An arginine on one helix of the target, a leucyl aminopeptidase from Myxococcota, reaches out to the backbone of a binder loop. Beside it, an exposed target strand pairs with the first strand of the binder, a 73-residue miniprotein. All complexes here are computer models, and all binding outcomes are predictions drawn from them, not measurements.

Target sequence: MEVRFVPPDLRRLDELKCEAIALPFFTDIRPLRGALGLLDWRLCGQVSRLLLRGHASGAAEEAILIPARPRLTYDKLFLFGAGAASEFDDAVFEQVVERMLVTLDRARVRVSVFGLPGRSLDAISPERAMELYLERMGAHPEHDQVTLIEPPDAQRRMGPVVERAKRRERALSE

Starting binder: RFFLLKLEGDPNDPVWHWRAIVEDDDDDDEVFSEEEIEEIEEELNDQFSDFAKEVKVTQKDGVLNVKFILKEN

Structure prediction before any mutation:
Amino acid sequence: MEVRFVPPDLRRLDELKCEAIALPFFTDIRPLRGALGLLDWRLCGQVSRLLLRGHASGAAEEAILIPARPRLTYDKLFLFGAGAASEFDDAVFEQVVERMLVTLDRARVRVSVFGLPGRSLDAISPERAMELYLERMGAHPEHDQVTLIEPPDAQRRMGPVVERAKRRERALSE
Amino acid sequence: RFFLLKLEGDPNDPVWHWRAIVEDDDDDDEVFSEEEIEEIEEELNDQFSDFAKEVKVTQKDGVLNVKFILKEN
């Protein structure tokens, strides 16, 4: 499992060309923020429009697939409801990430760009989000590479967590 | 054409059921002809052939339903 980073910048996101981009969204955060807000710009506001019409809301059970070509450089855009941001905690983080990973596994996604729930709102620290993600990732070995959408300061904080996890994995598989 | 597929069910199921919302510029109506449904089905089969063995599209009462039969291995 390879972990890479990209900042939440539309130009940088456009440079990535992979099977899928997977993003969470909340019921009570409007307008859309973070990477999804940026990508919706490329989609001419169509995600925002469908939310206004009530076709999706961000409810915890929601999973949405959008065939993303040709407007995006990704084959598939997956959106996952994370419920209310006001109710967000570590348990919600873990539940949403698990649903995201299961869905990507079943869609045979091996390389993805991935948004961690709550990070665009600073509702969970970079270190804690990285720890919880890696714990869940251990059960999903078919993923070859993930690129996490994080600003440079978060990338610097997450890097050591990734390296510690790699050392631990090597020790367990000796 | 813009497709939003909303999952109805559990991603662990061997068959994925989606409710499709298709947004078109012309705003004619929400009822698609048999020919349009075949076109949508062909497009979705092309786009999702990497993990779906077959994609079927049906329409009932103006609602498009999409079924993915997932590949097993």
């Amino acid at each position: 499992m390879e972990v890479r980073f990209v900042p939440p910048d539309l130009r940088r996101l456009d440079e990535l060309k992979c099977e899928a981009i997977a993003l969470p969204f909340f019921t009570d955060i409007r307008p859309l923020r973070g990477a999804l807000g940026l990508l919706d710009w490329r989609l001419c506001g169509q995600v925002s429009r469908l939310l206004l019409r009530g076709h999706a809301s961000g409810a915890a059970e929601e999973a949405i697939l959008i065939p993303a070509r040709p407007r995006l450089t990704y084959d598939k855009l997956f959106l996952f409801g994370a419920g209310a941001a006001s109710e967000f905690d570590d348990a919600v983080f873990e539940q949403v990430v698990e649903r995201m990973l299961v869905t990507l596994d079943r869609a045979r996604v091996r390389v993805s760009v991935f948004g961690l729930p709550g990070r665009s709102l600073d509702a969970i620290s970079p270190e804690r989000a990285m720890e919880l993600y890696l714990e869940r990732m251990g059960a999903h070995p078919e993923h070859d590479q993930v690129t996490l959408i994080e600003p440079p300061d978060a990338q610097r904080r997450m890097g050591p967590v990734v390296e510690r996890a790699k050392r631990r994995e090597r020790a367990l598989s000796e | 054409r813009f497709f939003l597929l909303k999952l109805e069910g559990d991603p662990n199921d061997p068959v994925w059921h989606w409710r499709a919302i298709v947004e078109d510029d012309d705003d004619d109506d929400e009822v698609f002809s048999e020919e349009e449904i075949e076109e949508i089905e062909e497009e979705l089969n092309d786009q999702f052939s990497d993990f779906a063995k077959e994609v079927k599209v049906t329409q009932k009462d103006g609602v498009l339903n999409v079924k993915f039969i997932l590949k097993e291995n």

That arginine is target R106, and the exposed strand runs from A63 to P67. Mutations are always in the binder. Each variant is built on, and compared with, the current lead, the best design so far.

## Variant 1: F2W, K6L, N73V

Problem: Binder F2 rests on target L43, Q46, L50 and I66. Binder K6 forms a salt bridge with target E62 and a hydrogen bond to the H55 backbone, while binder N73 grazes target R108. Are F2W, K6L and N73V predicted to bring a gain of affinity?

Solution: No, predicted affinity is about unchanged, and the starting design remains the lead. W2 trades target L50 and I66 for R71, L6 packs against target H55 and I64, and V73 still grazes R108. New packing may offset the lost polar bonds.

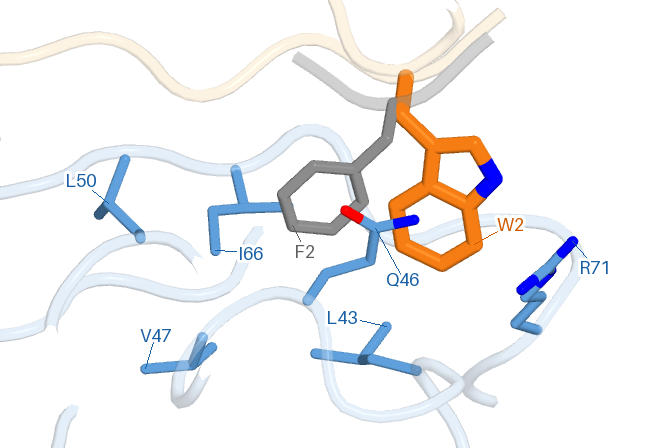
F2W, with the old side chain in gray, the new one in orange, and target residues including L43, Q46 and R71 in blue. Only one of the repeated predictions is pictured each time, with dashes for its possible hydrogen bonds; only those that persist from model to model count as bonds in the text.

## Variant 2: L4Q, L7I, F68Y

Problem: Binder L4 sits among target L50, I64 and I66. Binder L7 packs and pairs backbones with target A63, and binder F68 touches target L65. Will L4Q, L7I and F68Y let the modelled binder engage more strongly?

Solution: No, far less strongly, by prediction. No reliable binding arrangement emerges. A polar glutamine in a hydrophobic patch is a plausible cause, but the three mutations cannot be separated.

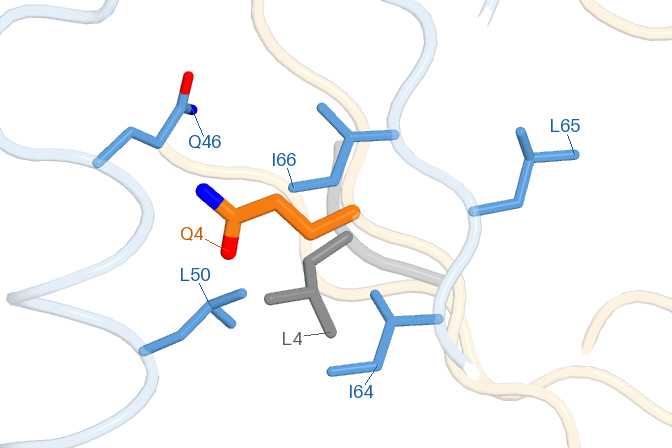
L4Q near target L50, I64 and I66.

## Variant 3: I21T

Problem: Binder I21, on the second strand, leans on target H55. Does I21T sacrifice predicted binding strength?

Solution: No, predicted strength improves greatly, and I21T is carried forward in the new lead. T21 still packs on target H55, adds a hydrogen bond to it and touches L50. Threonine keeps the branched shape that suits a strand while offering histidine a polar partner. That probably explains a gain that comes despite some lost contacts elsewhere.

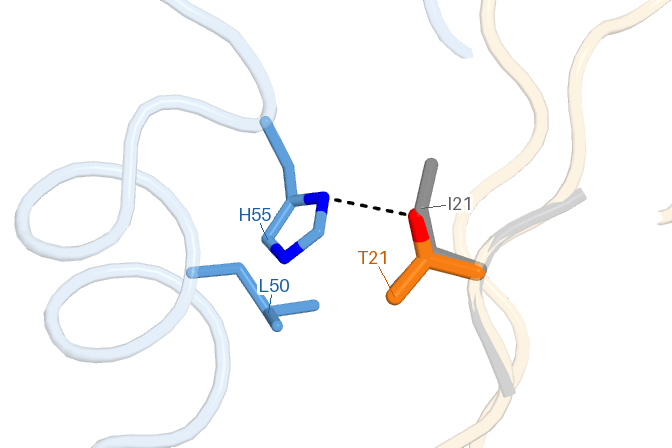
I21T beside target L50 and H55.

## Variant 4: E23V, L44S, L70Y

Problem: Binder E23 forms salt bridges with target R49 and R53. Binder L44 brushes target P67, and binder L70 packs on target R106. Before E23V, L44S and L70Y go on an order sheet, are they expected to hurt binding?

Solution: Yes, predicted binding suffers badly. The model cannot place the binder with confidence, so no contacts point to a culprit. Serine could weaken the binder's helix, or tyrosine could crowd its surroundings, but no mutation is tested alone.

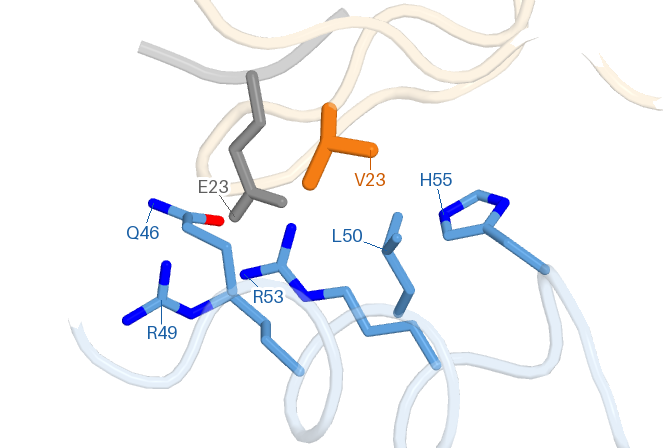
E23V near target R49, L50 and R53.

## Variant 5: L5R, F51H, E72I

Problem: Binder L5 packs and pairs backbones with target L65. Binder F51 lies against target K76, A107 and R108, and binder E72 makes a backbone hydrogen bond with R108. Do L5R, F51H and E72I add up to a predicted gain of affinity?

Solution: No, they sharply reduce predicted affinity, and the model finds no dependable complex. Putting a charge against target L65 and a more polar ring at position 51 may both be costly.

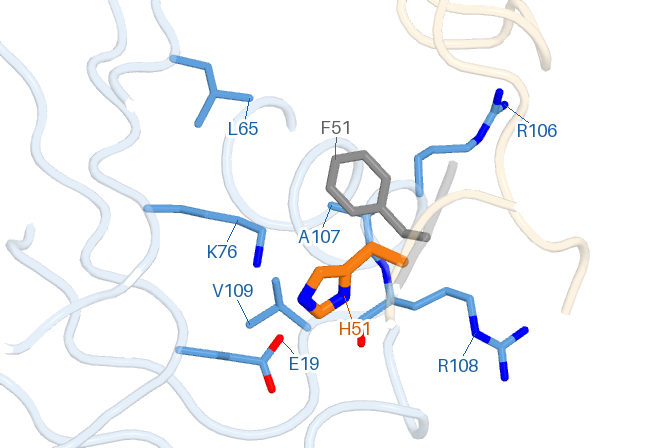
F51H near target K76, A107 and R108.

## Variant 6: L7W, P11Y, W16L

Problem: Binder L7 sits on target A63. Along the target helix, binder P11 touches R99, V102 and T103, and binder W16 covers T103 and R106. Will L7W, P11Y and W16L make the predicted engagement stronger?

Solution: No, it is predicted to be much weaker. W7 keeps target A63 and reaches R106. Y11 hydrogen-bonds to target T103 but leaves R99, and L16 no longer reaches T103. The new contacts may not repay the loss of a rigid proline and a broad tryptophan ring.

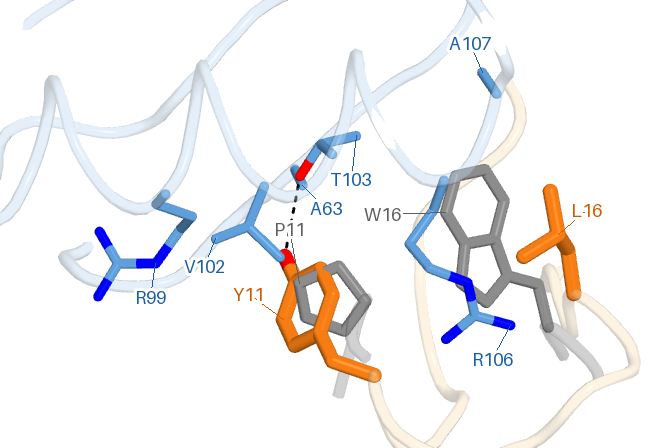
P11Y and W16L near target V102, T103 and R106.

## Variant 7: F48L, F51Y, E72D

Problem: Binder F48 spans target L65, P67 and K76. Nearby, binder F51 meets target K76, A107 and R108, and the backbone of binder E72 bonds to R108. Do F48L, F51Y and E72D sacrifice computed binding strength?

Solution: Yes, a great deal of predicted strength is sacrificed. L48 only skims target L65 and K76, Y51 exchanges target R108 for F78 and V109, and D72 loses the hydrogen bond. Poorer coverage of L65 and a looser hold on R108 could each contribute.

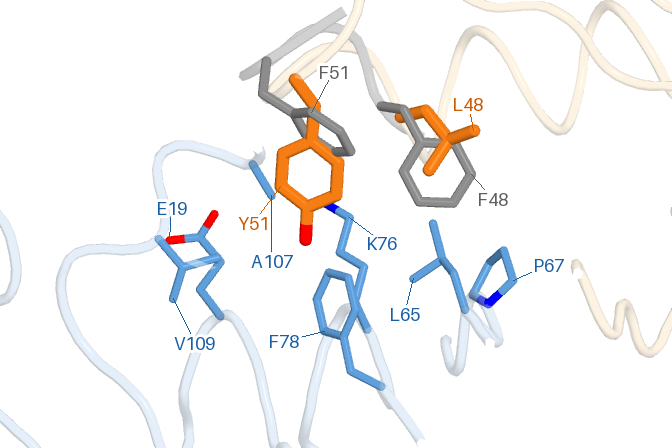
F48L and F51Y near target L65, P67, K76 and F78.

## Variant 8: F48M, F51H, E72V

Problem: The same binder positions change, with F48 on target L65, P67 and K76, F51 on K76, A107 and R108, and E72 bonded to R108. Ahead of ordering F48M, F51H and E72V, should we expect them to hurt binding?

Solution: Yes, predicted binding suffers severely. M48 keeps the partners of phenylalanine. H51 hydrogen-bonds to target K76 but leaves A107 and R108, and V72 has no lasting contact. With position 48 still packed, suspicion falls on position 51, although it is not isolated.

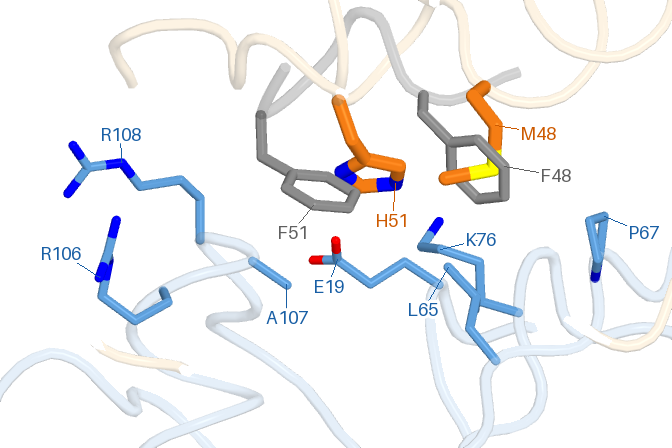
F48M and F51H near target L65, K76 and A107.

## Variant 9: F68L

Problem: Binder F68, on the fourth strand, touches target L65. Is F68L predicted to be a gain-of-affinity mutation?

Solution: No, it reduces predicted affinity. L68 makes no stable target contact, and binder F48 and T21 slip from target K76 and L50, respectively. The larger ring may matter as much for supporting neighboring binder side chains as for touching L65.

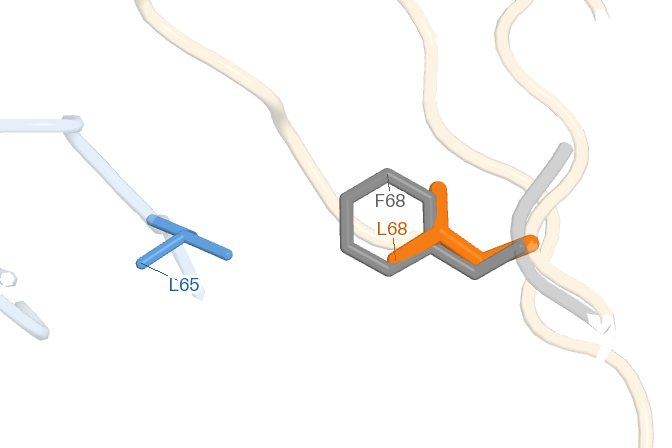
F68L beside target L65.

## Variant 10: L5D, K6Y, N73Y

Problem: Binder L5 pairs with target L65, binder K6 forms a salt bridge with target E62, and binder N73 lightly touches target R106 and R108. Will L5D, K6Y and N73Y let the modelled binder hold on more strongly?

Solution: No, the predicted hold is far weaker, and the binder shifts position. D5 leaves target L65 for H55, Y6 just brushes A63, and Y73 hydrogen-bonds to R106. Binder F2 also loses target L43, Q46 and L50. As with L5R, a charge at position 5 probably disrupts the strand pairing.

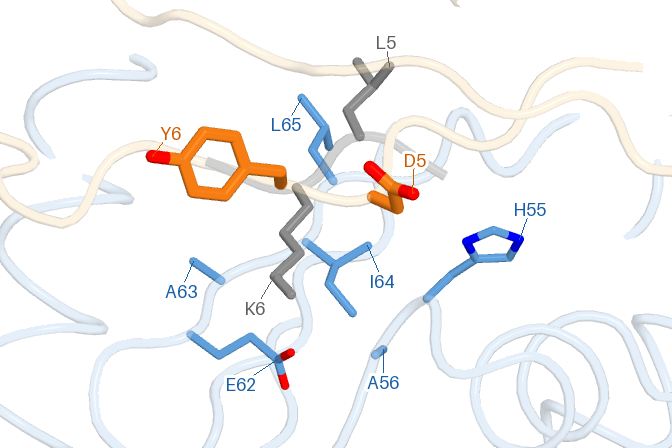
L5D and K6Y near target H55, E62, A63 and L65.

## Variant 11: L4F

Problem: Binder L4 nestles among target L50, I64 and I66. Does L4F give up any predicted binding strength?

Solution: No, predicted strength is roughly preserved, and the lead stays as it is. F4 keeps those partners and extends to target H55 and A56, while binder T21 loses target L50. The patch seems to accept a larger hydrophobic side chain without rewarding it.

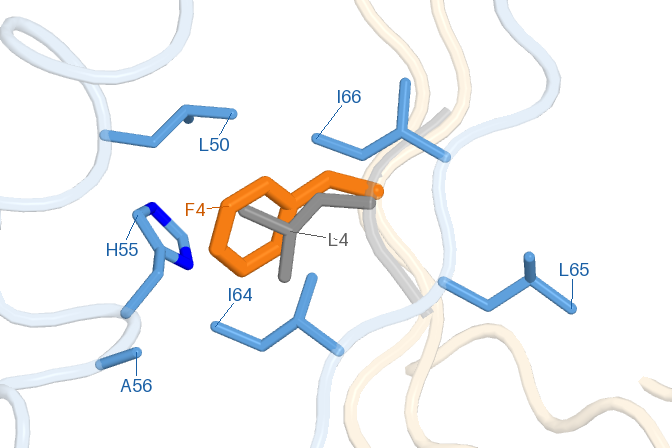
L4F among target L50, H55, A56, I64 and I66.

## Variant 12: P11L, F51W, K71I

Problem: Binder P11 contacts target R99, V102 and T103. Binder F51 contacts target K76, A107 and R108, and binder K71 rests on R108. Before P11L, F51W and K71I are ordered, does the model say they hurt binding?

Solution: Yes, predicted binding suffers heavily. L11 loses target R99 and V102, W51 adds target L65, and I71 gains a backbone bond with R108 as binder E72 loses its own. The contacts hardly explain so large a drop. Losing proline may loosen the loop, or tryptophan may fit poorly.

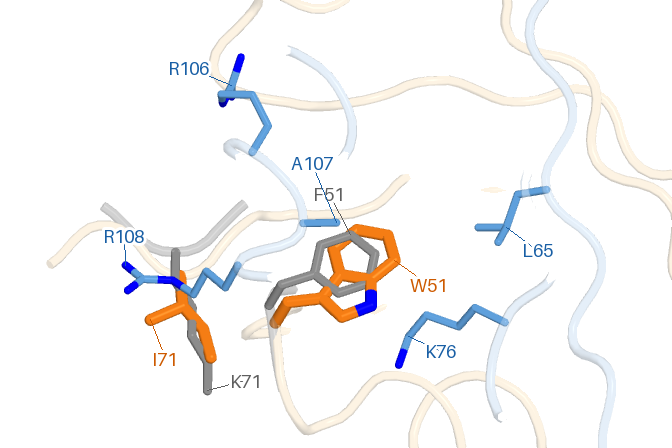
F51W and K71I near target L65, K76, A107 and R108.

## Variant 13: L7I, D26F, F68L

Problem: Binder L7 pairs with target A63, binder D26 has no consistent partner, and binder F68 touches target L65. Are L7I, D26F and F68L a predicted gain of affinity?

Solution: No, predicted affinity falls steeply. I7 retains target A63, F26 grazes target R49 and R53, and L68 again misses L65. F68L is unfavorable alone, and the deeper drop suggests a further cost from branching at position 7 or from removing an acid near the arginines.

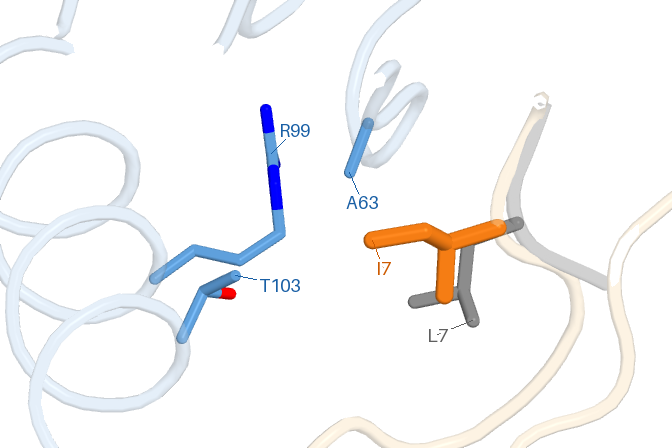
L7I near target A63, R99 and T103.

## Variant 14: L7V, N12D, N73G

Problem: Binder L7 lies on target A63, the backbone of binder N12 bonds to target R106, and binder N73 skims R106 and R108. Will L7V, N12D and N73G strengthen the computed engagement?

Solution: No, it is predicted to weaken greatly. V7 still pairs with target A63, D12 loses the bond to R106, and G73 only grazes R108. A disturbed loop around R106 is one possible reason, though every variant replacing L7 has also fared poorly.

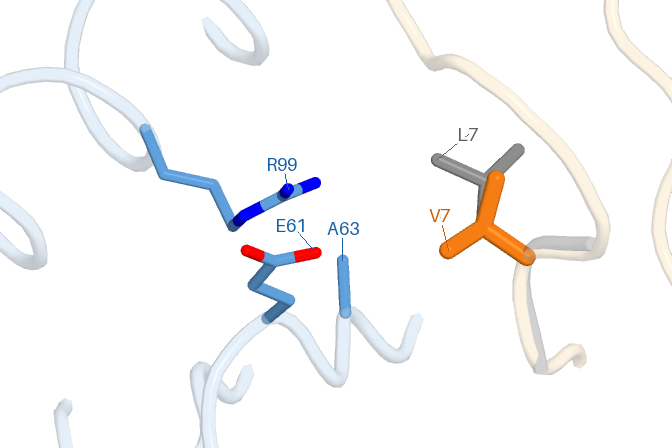
L7V near target E61, A63 and R99.

## Variant 15: E23V, Q47K, E72P

Problem: Binder E23 forms salt bridges with target R49 and R53, binder Q47 brushes target P67, and the backbone of binder E72 bonds to target R108. Do E23V, Q47K and E72P sacrifice predicted binding strength?

Solution: No, predicted strength improves, and all three mutations enter the new lead. V23 packs on target L50, K47 settles on P67, and P72 only skims R108. Binder D28 and D29 form salt bridges in the R49 and R53 region, perhaps making E23 dispensable. Binder F68 loses target L65, so that contact appears optional.

No single mutation can take the credit. The result does suggest that the drop in variant 4 owes more to L44S or L70Y than to E23V.

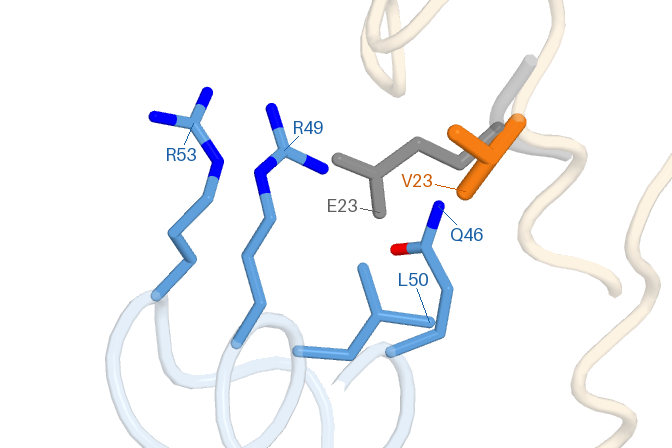
E23V near target Q46, R49, L50 and R53.

## What this target wants

The best design overall carries I21T, E23V, Q47K and E72P. It is predicted to bind far better than the starting design, with a confidently modelled interface.

Final binder: RFFLLKLEGDPNDPVWHWRATVVDDDDDDEVFSEEEIEEIEEELNDKFSDFAKEVKVTQKDGVLNVKFILKPN

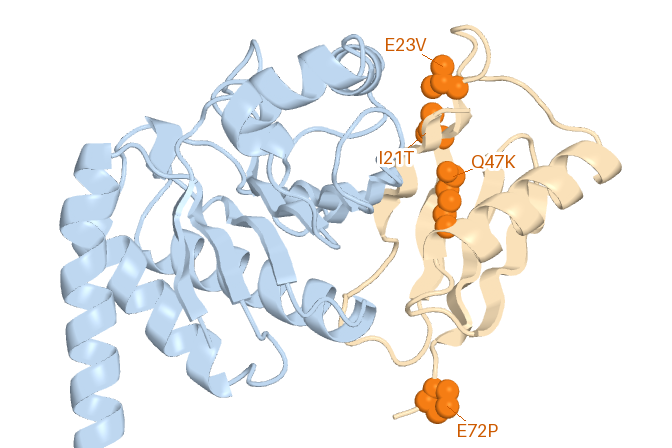
The final complex, with the target in pale blue, the binder in pale orange and the mutated side chains as orange spheres.

The predictions favor a first binder strand that pairs with target A63 and L65 through L7 and L5, with hydrophobic side chains at positions 2 and 4 covering target L50 and I66. Threonine at position 21, hydrogen-bonded to target H55, is the clearest single gain. Valine suits position 23 in a design whose nearby aspartates meet target R49 and R53.

They also favor keeping binder F48 and F51 around target K76, F68 on the fourth strand, and P11, N12 and W16 along the helix bearing target R106. They disfavor a charge at position 5, a polar residue at position 4, leucine at position 68, and replacements of L7, P11 or F51. Apart from F68L, those warnings come from combined mutations and are less certain.